# Side-chain changes in a minibinder against a Flavobacteriales sorting domain protein

The target was the secretion system C-terminal sorting domain-containing protein from Flavobacteriales.

Target sequence: MGTFVGLSDNFKAQTREPSSTSQKSDDGVLTAYPNPAKDFLMVKAKDSSLKIKSVIFYSILGTQLANYNVNANKAEINIERLKPGKYLIRYFLSDNTQKVTQIVKQ

Starting minibinder: SLRMMKRQVINFYRWFVKDFGGSIKKLENFIKDIRSAKTDEEVIKKASTFFDEYMAEVKEIEKQD

Predicted complex (target, then binder):
Amino acid sequence: MGTFVGLSDNFKAQTREPSSTSQKSDDGVLTAYPNPAKDFLMVKAKDSSLKIKSVIFYSILGTQLANYNVNANKAEINIERLKPGKYLIRYFLSDNTQKVTQIVKQ
Amino acid sequence: SLRMMKRQVINFYRWFVKDFGGSIKKLENFIKDIRSAKTDEEVIKKASTFFDEYMAEVKEIEKQD
């Protein structure tokens, strides 16, 4: 719930500072940034022809905490209500594949 | 409850290893460790360690493409 397509990958006025704690998660298919994230997480499928259908967050204990319908190549996800910690992200792409990656919430 | 937490954790990681790969032997050892845990804190700590190790393995598999 609460997933919006709306943020352009053209945040050209905003330059990310090179910081060891403001990195990204990149598994070769999906980029998720910043990692660690505070209130917002950007997710982007690296292949511009693919859309992210949905993104599911799980705790390390296996509790599903959030499911976001994205339906876009790139989206900003509000995660401010998630507690600080490690999360497993399962995502589904428009080519019917699914993968998992990790993010840290601060 | 501790018993329910253990069941949830075990089922979750079984499902993930089944669907996304990883060492069955490491999963079996993890399950034994979880079953032997005596507190919620022990389960959380063991799950956190396994999670880190599992995600590192998945990243290594993905580097082979």

All structures and outcomes here were predicted by computation, and none was measured.

## Helix 1 aromatics and the binder's C-terminus

The first candidate carried F20S in helix 1 and ranked far below the starting design. Binder F20 had rested on the target strand formed by Q98, K99 and V100. With serine there, the binder could not be placed on the target with confidence. A small hydroxyl side chain probably could not replace the broad nonpolar face of the ring. The starting design remained the parent sequence.

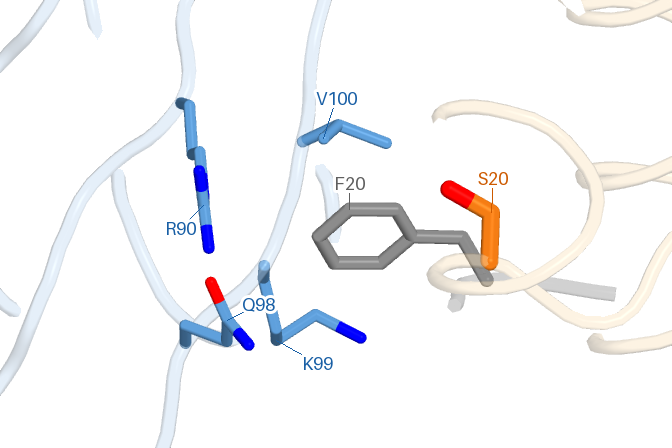
F20S is overlaid on the earlier design's pose, with the old side chain in gray, the new one in orange and target R90, Q98, K99 and V100 in blue. Here and below, any dashes link polar atoms that lie close in one sampled model; the text goes by what most predictions agree on, which may be fewer bonds.

Predicted affinity fell sharply with Y13F, also in helix 1. Binder Y13 had lain against target I60 and formed a hydrogen bond to its backbone, whereas the candidate yielded no reliable binding arrangement. Phenylalanine lacks only the hydroxyl of tyrosine, which suggested that this bond helped to fix the helix on the target loop.

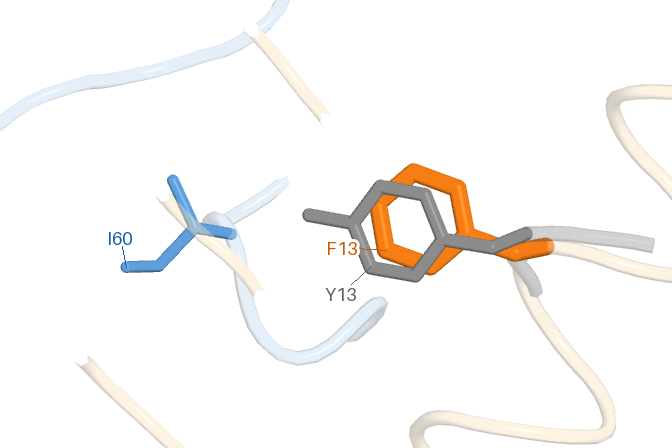
Y13F is shown beside target I60.

D65Q, in the loop at the binder's C-terminus, ranked higher and became the parent sequence. Neither side chain made a lasting contact with the target in this comparison, so the contacts did not explain the gain. Removing a negative charge may have had a longer-range electrostatic effect.

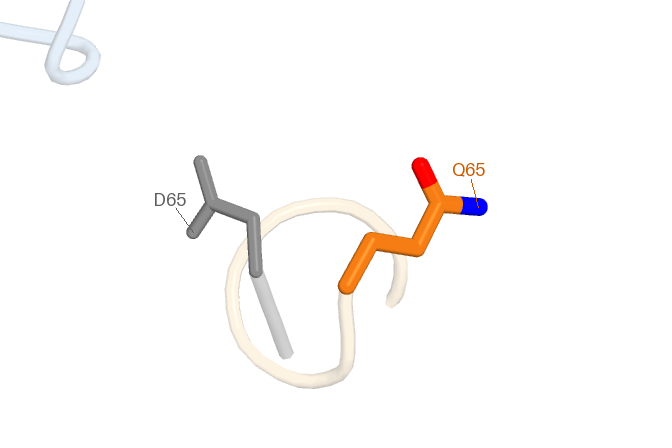
D65Q is shown with no target residue near enough to be drawn.

## Around the target's I60 and L61 loop

With A47I in helix 3, the candidate scored far below the parent sequence. Binder A47 had only grazed target I60 and L61. Isoleucine packed against I60, but binder I44 came away from target L61 and binder S48 lost its hydrogen bond to target K86. The bulkier, branched side chain may have wedged this part of the helix away from the target.

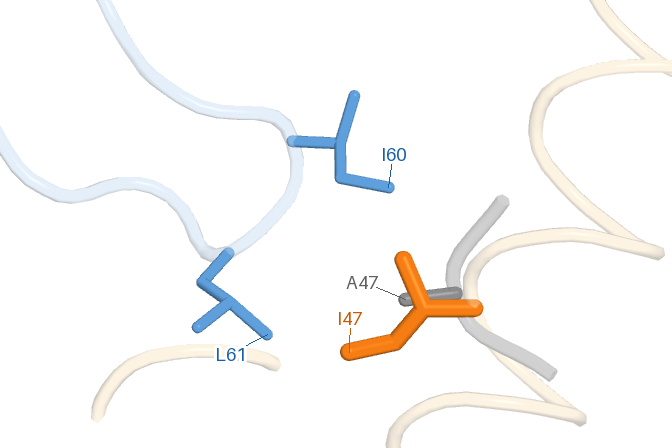
A47I is shown with target I60 and L61.

F12T, in helix 1, ranked lower. The binder's ring had covered target Y58 and G62, and threonine reached only G62. Binder Q8 also lost its bond to the target L61 backbone, and binder F16 left target V100. New packing of binder F20 on target R90 and binder E62 on target K99 apparently did not make up for the missing aromatic surface.

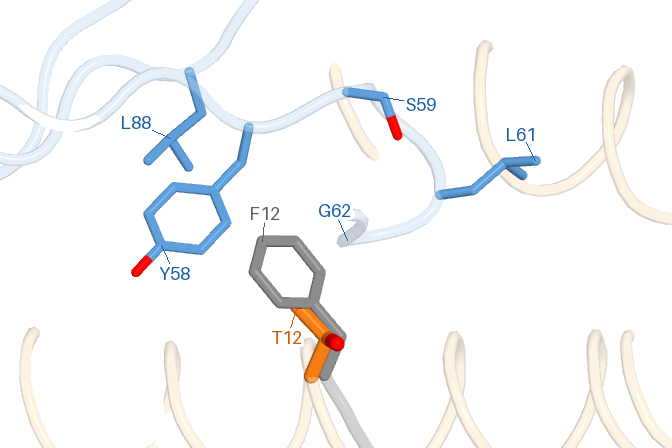
F12T is shown among target Y58, S59, L61, G62 and L88.

The helix 3 change F51Y produced a large fall in predicted affinity. Tyrosine kept the packing of binder F51 against target I60, K86, L88 and Q102, and added a hydrogen bond to Q102, so no lost contact accounted for the result. Burying a hydroxyl in this partly nonpolar site may have cost more than the new bond returned.

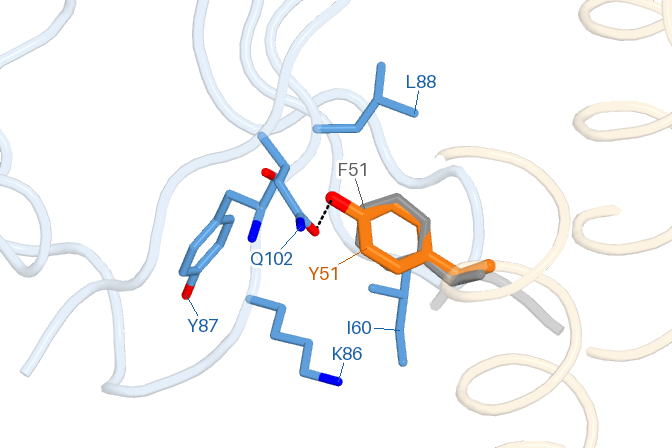
F51Y is shown with target I60, K86, Y87, L88 and Q102.

Q8V, in helix 1, ranked much lower than the parent sequence. Binder Q8 had formed hydrogen bonds to target T63 and the backbone of target L61, while valine merely brushed L61. The short, branched side chain had no polar group for those bonds and seemed to lack the reach to replace them with packing.

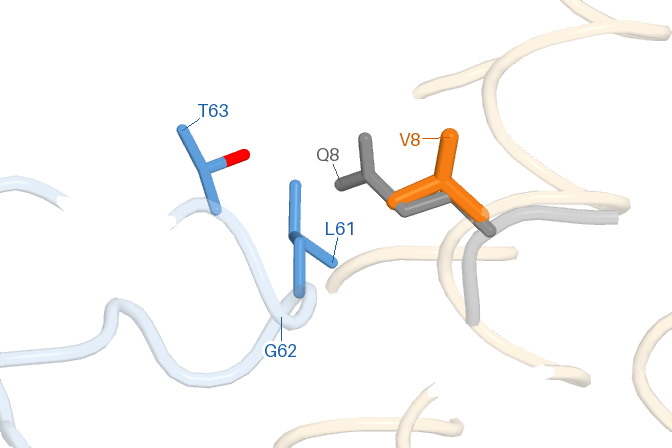
Q8V is shown beside target L61, G62 and T63.

At the next position, V9T left predicted affinity about unchanged, and the parent sequence was kept. Threonine, similar in shape to valine, preserved the packing on target L61 and added a hydrogen bond to its backbone. Binder F12 gained contact with target L88, while binder M55 lost contact with target Q102. These gains and losses may have cancelled out.

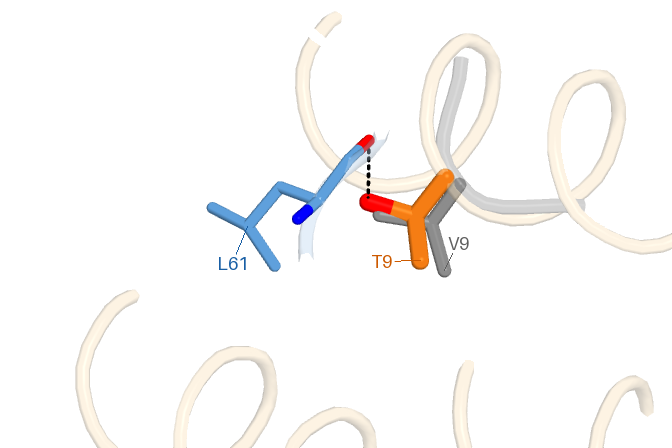
V9T is shown against target L61.

## The target strands bearing K86, L88 and K99

Predicted affinity rose sharply with E62Q, near the end of helix 3, and this change joined D65Q in the parent sequence. Binder E62 had formed a salt bridge with target K99. Glutamine instead lay along K99 and hydrogen-bonded to the backbone of target V100, and binder F20 picked up contact with target R90. An amide can donate a hydrogen bond, which a charged carboxylate cannot. It may also have suited the nearby target D27, whose negative charge had been close to binder E62 in the starting design.

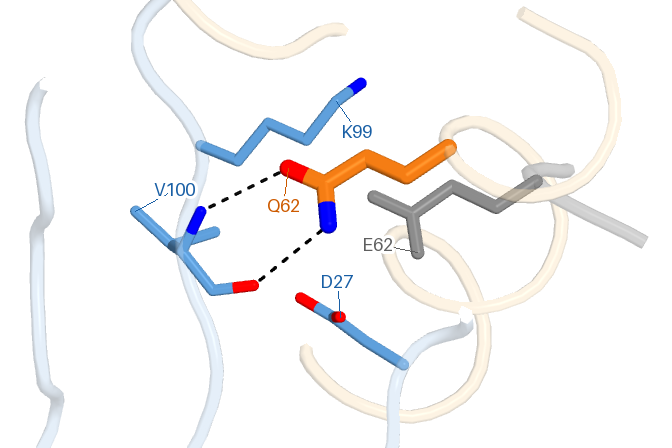
E62Q is shown with target D27, K99 and V100.

Q62D, at the same position, scored far below the new parent sequence. Aspartate restored a salt bridge to target K99 but gave up glutamine's packing on that lysine and its bond to the target V100 backbone. In this sequence, the charge pair appeared to be a poor substitute, perhaps because exposed salt bridges compete with water.

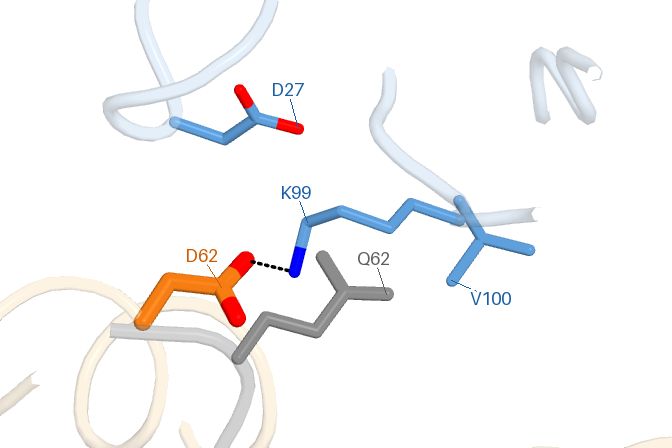
Q62D is shown near target D27, K99 and V100.

The candidate with F16L in helix 1 scored above the parent sequence and replaced it. Binder F16 had touched target L88 and V100, and leucine retained only L88. However, binder F12 now reached target L88, and binder K59 settled against target D27. The smaller hydrophobic side chain may have allowed the rest of the binder to seat more closely.

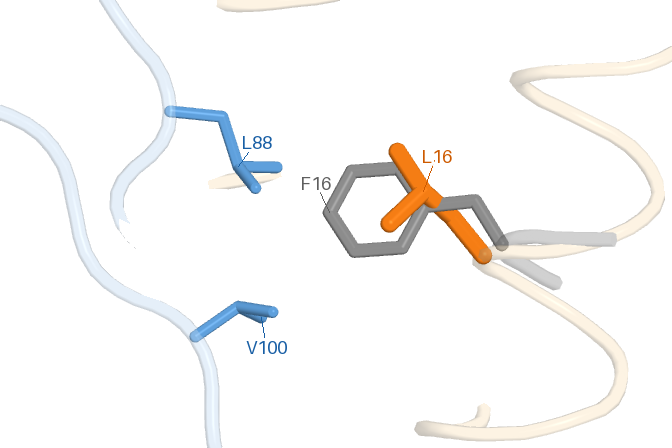
F16L is shown with target L88 and V100.

D52E, in helix 3, ranked about level with the parent sequence and was not carried forward. The longer acid kept the salt bridge to target K86, packed against that lysine and formed a hydrogen bond to target Q102. Binder S48 meanwhile lost a backbone hydrogen bond with target K86, which may have offset the additions.

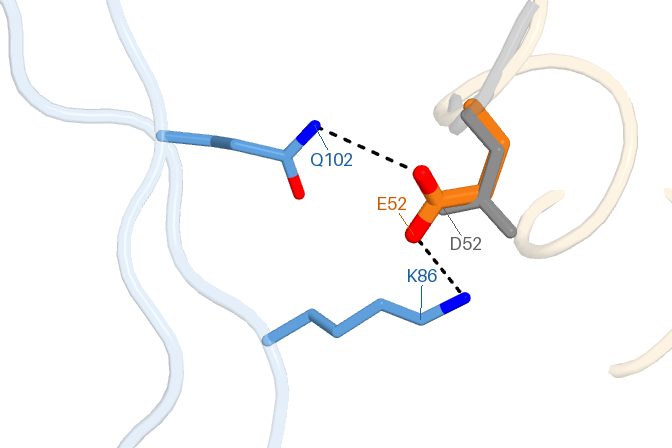
D52E is shown beside target K86 and Q102.

Q62D was tried again, now with L16 in the binder, and predicted affinity hardly moved. As before, packing on target K99 and the bond to the target V100 backbone gave way to a salt bridge with K99. The aspartate also sat near the like charge of target D27, and packing was lost between binder V58 and target V100 and between binder K59 and target D27. The contacts did not explain the milder outcome, which suggested that the cost of an acid here depended on the surrounding sequence. Q62 was retained.

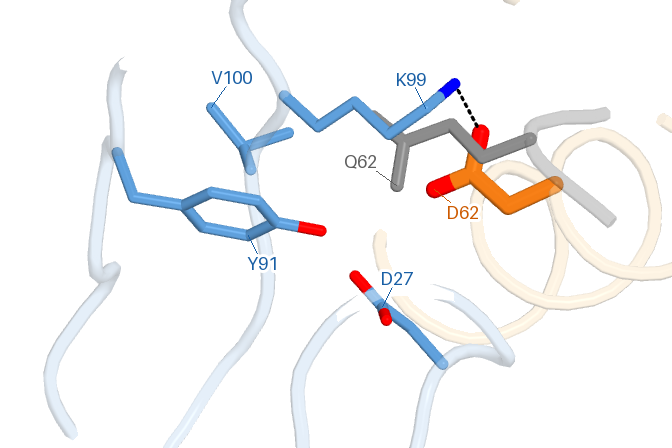
Q62D is shown with target D27, Y91, K99 and V100.

## Packing across the target's loops and strands

Q8M, in helix 1, scored about the same as the parent sequence, which stayed in place. Methionine lost glutamine's hydrogen bonds to target T63 and the target L61 backbone, but it packed on L61, as binder F12 now did too. Taken with Q8V, this suggested that reach mattered more than polarity, although the two changes were made in different parent sequences.

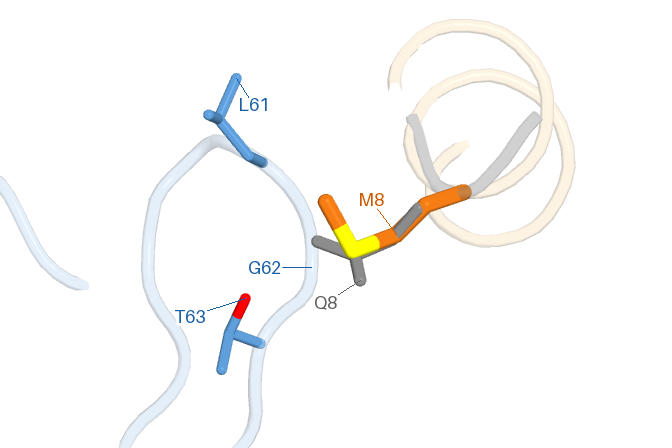
Q8M is shown next to target L61, G62 and T63.

Predicted affinity held roughly steady with F51V in helix 3, and the change was not kept. Valine still met target I60 and L88 but no longer reached K86 or Q102. Binder D52 gained a hydrogen bond to target Q102 and binder M55 packed on target L88, while binder V58 lost target V100. The nonpolar contacts seemed to be the important part of this position, with neighbours partly covering for the missing ring.

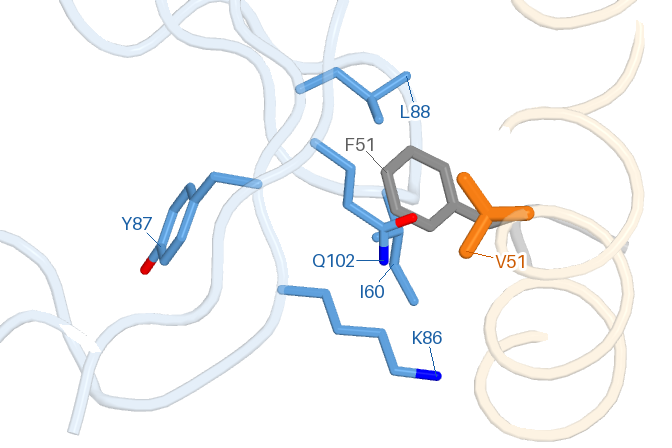
F51V is shown among target I60, K86, Y87, L88 and Q102.

The helix 3 candidate Q62Y ranked alongside the parent sequence without displacing it. Tyrosine preserved the packing on target K99 and the bond to the target V100 backbone, and extended to target D27 and V29. Binder V58 and K59 lost their packing on target V100 and D27, respectively. A larger neutral hydrogen-bonding residue thus appeared able to stand in for glutamine.

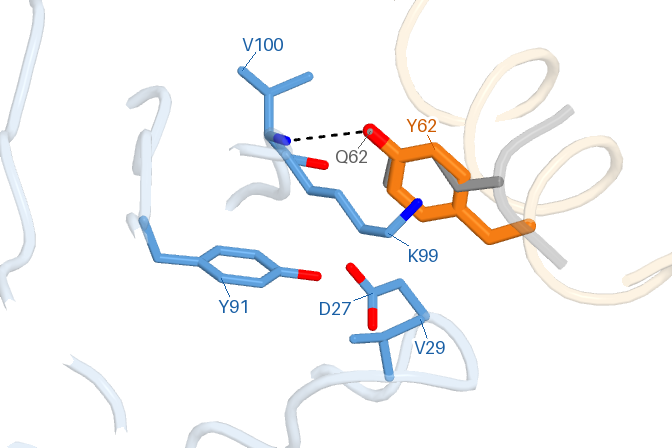
Q62Y is shown with target D27, V29, Y91, K99 and V100.

F12Y, in helix 1, made little difference to predicted affinity, so F12 remained. The ring stayed on target Y58 and G62, traded target L88 for I60 and L61, and gained a hydrogen bond to the target S59 backbone. Binder Y13 lost its packing on target I60. Together with F12T, this pointed to a preference for a large aromatic side chain, with or without a hydroxyl.

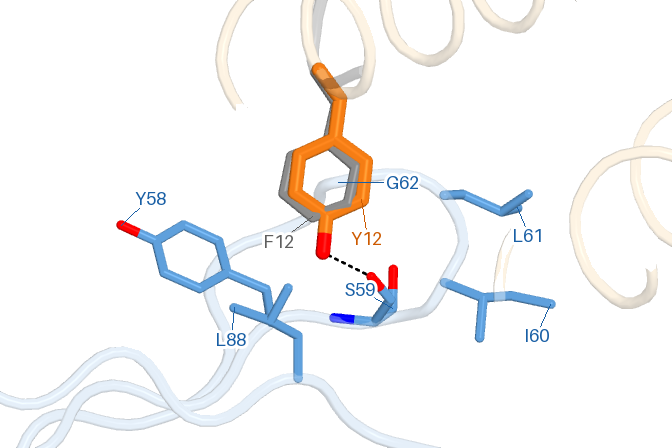
F12Y is shown among target Y58, S59, I60, L61, G62 and L88.

With F51M in helix 3, the candidate scored on a par with the parent sequence and was not adopted. Like valine, methionine held target I60 and L88 and let go of K86 and Q102. Binder D52 gained packing on target K86 and a hydrogen bond to target Q102, while binder F12 lost target L88. The site appeared to accept nonpolar side chains of several shapes.

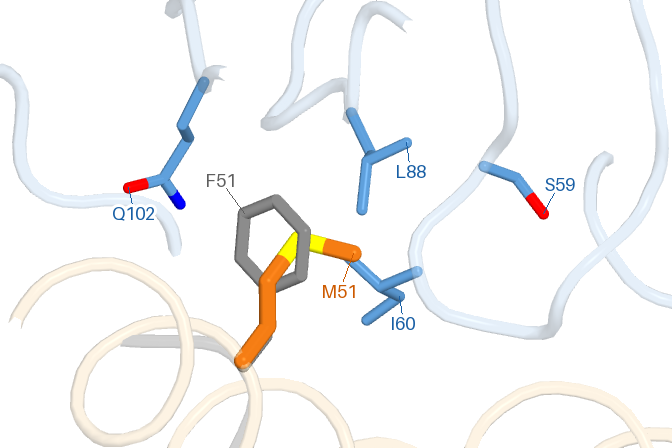
F51M is shown with the old binder overlaid on the new pose, beside target S59, I60, L88 and Q102.

## The interface as a whole

The best design carried F16L+E62Q+D65Q. It ranked far above the starting design, and its interface was predicted with confidence. In this complex, binder Q65 formed a hydrogen bond to target K99, a contact not seen when that change was introduced.

Final sequence: SLRMMKRQVINFYRWLVKDFGGSIKKLENFIKDIRSAKTDEEVIKKASTFFDEYMAEVKEIQKQQ

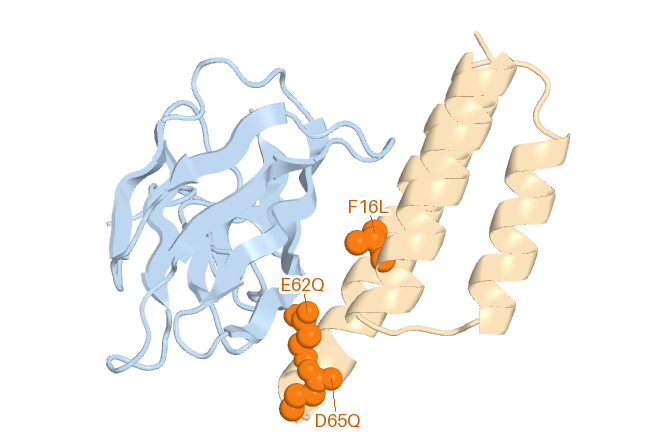
The final complex is shown with the target in pale blue, the binder in pale orange and the side chains that differ from the start as orange spheres.

On binder helix 1, the predictions favored a tyrosine at position 13 to bond with the target I60 backbone, an aromatic ring at 12 over target Y58 and G62, and phenylalanine at 20 against target Q98 to V100. Binder position 8 suited a side chain long enough to engage target L61, either glutamine or methionine. Leucine was preferred to phenylalanine at binder position 16, over target L88.

On binder helix 3, they favored a nonpolar residue at 51 against target I60 and L88, and a small one at 47. Either acid served at binder position 52, opposite target K86. Binder position 62 did most consistently well with a neutral side chain that lay along target K99 and bonded to the target V100 backbone, and glutamine was preferred to aspartate at the binder's C-terminus.

The predictions argued against small polar residues at binder positions 12 and 20, valine at 8, isoleucine at 47, removal of the hydroxyl at 13 and addition of one at 51. An acid at 62 was at best neutral and otherwise strongly disfavored, despite its salt bridge to target K99.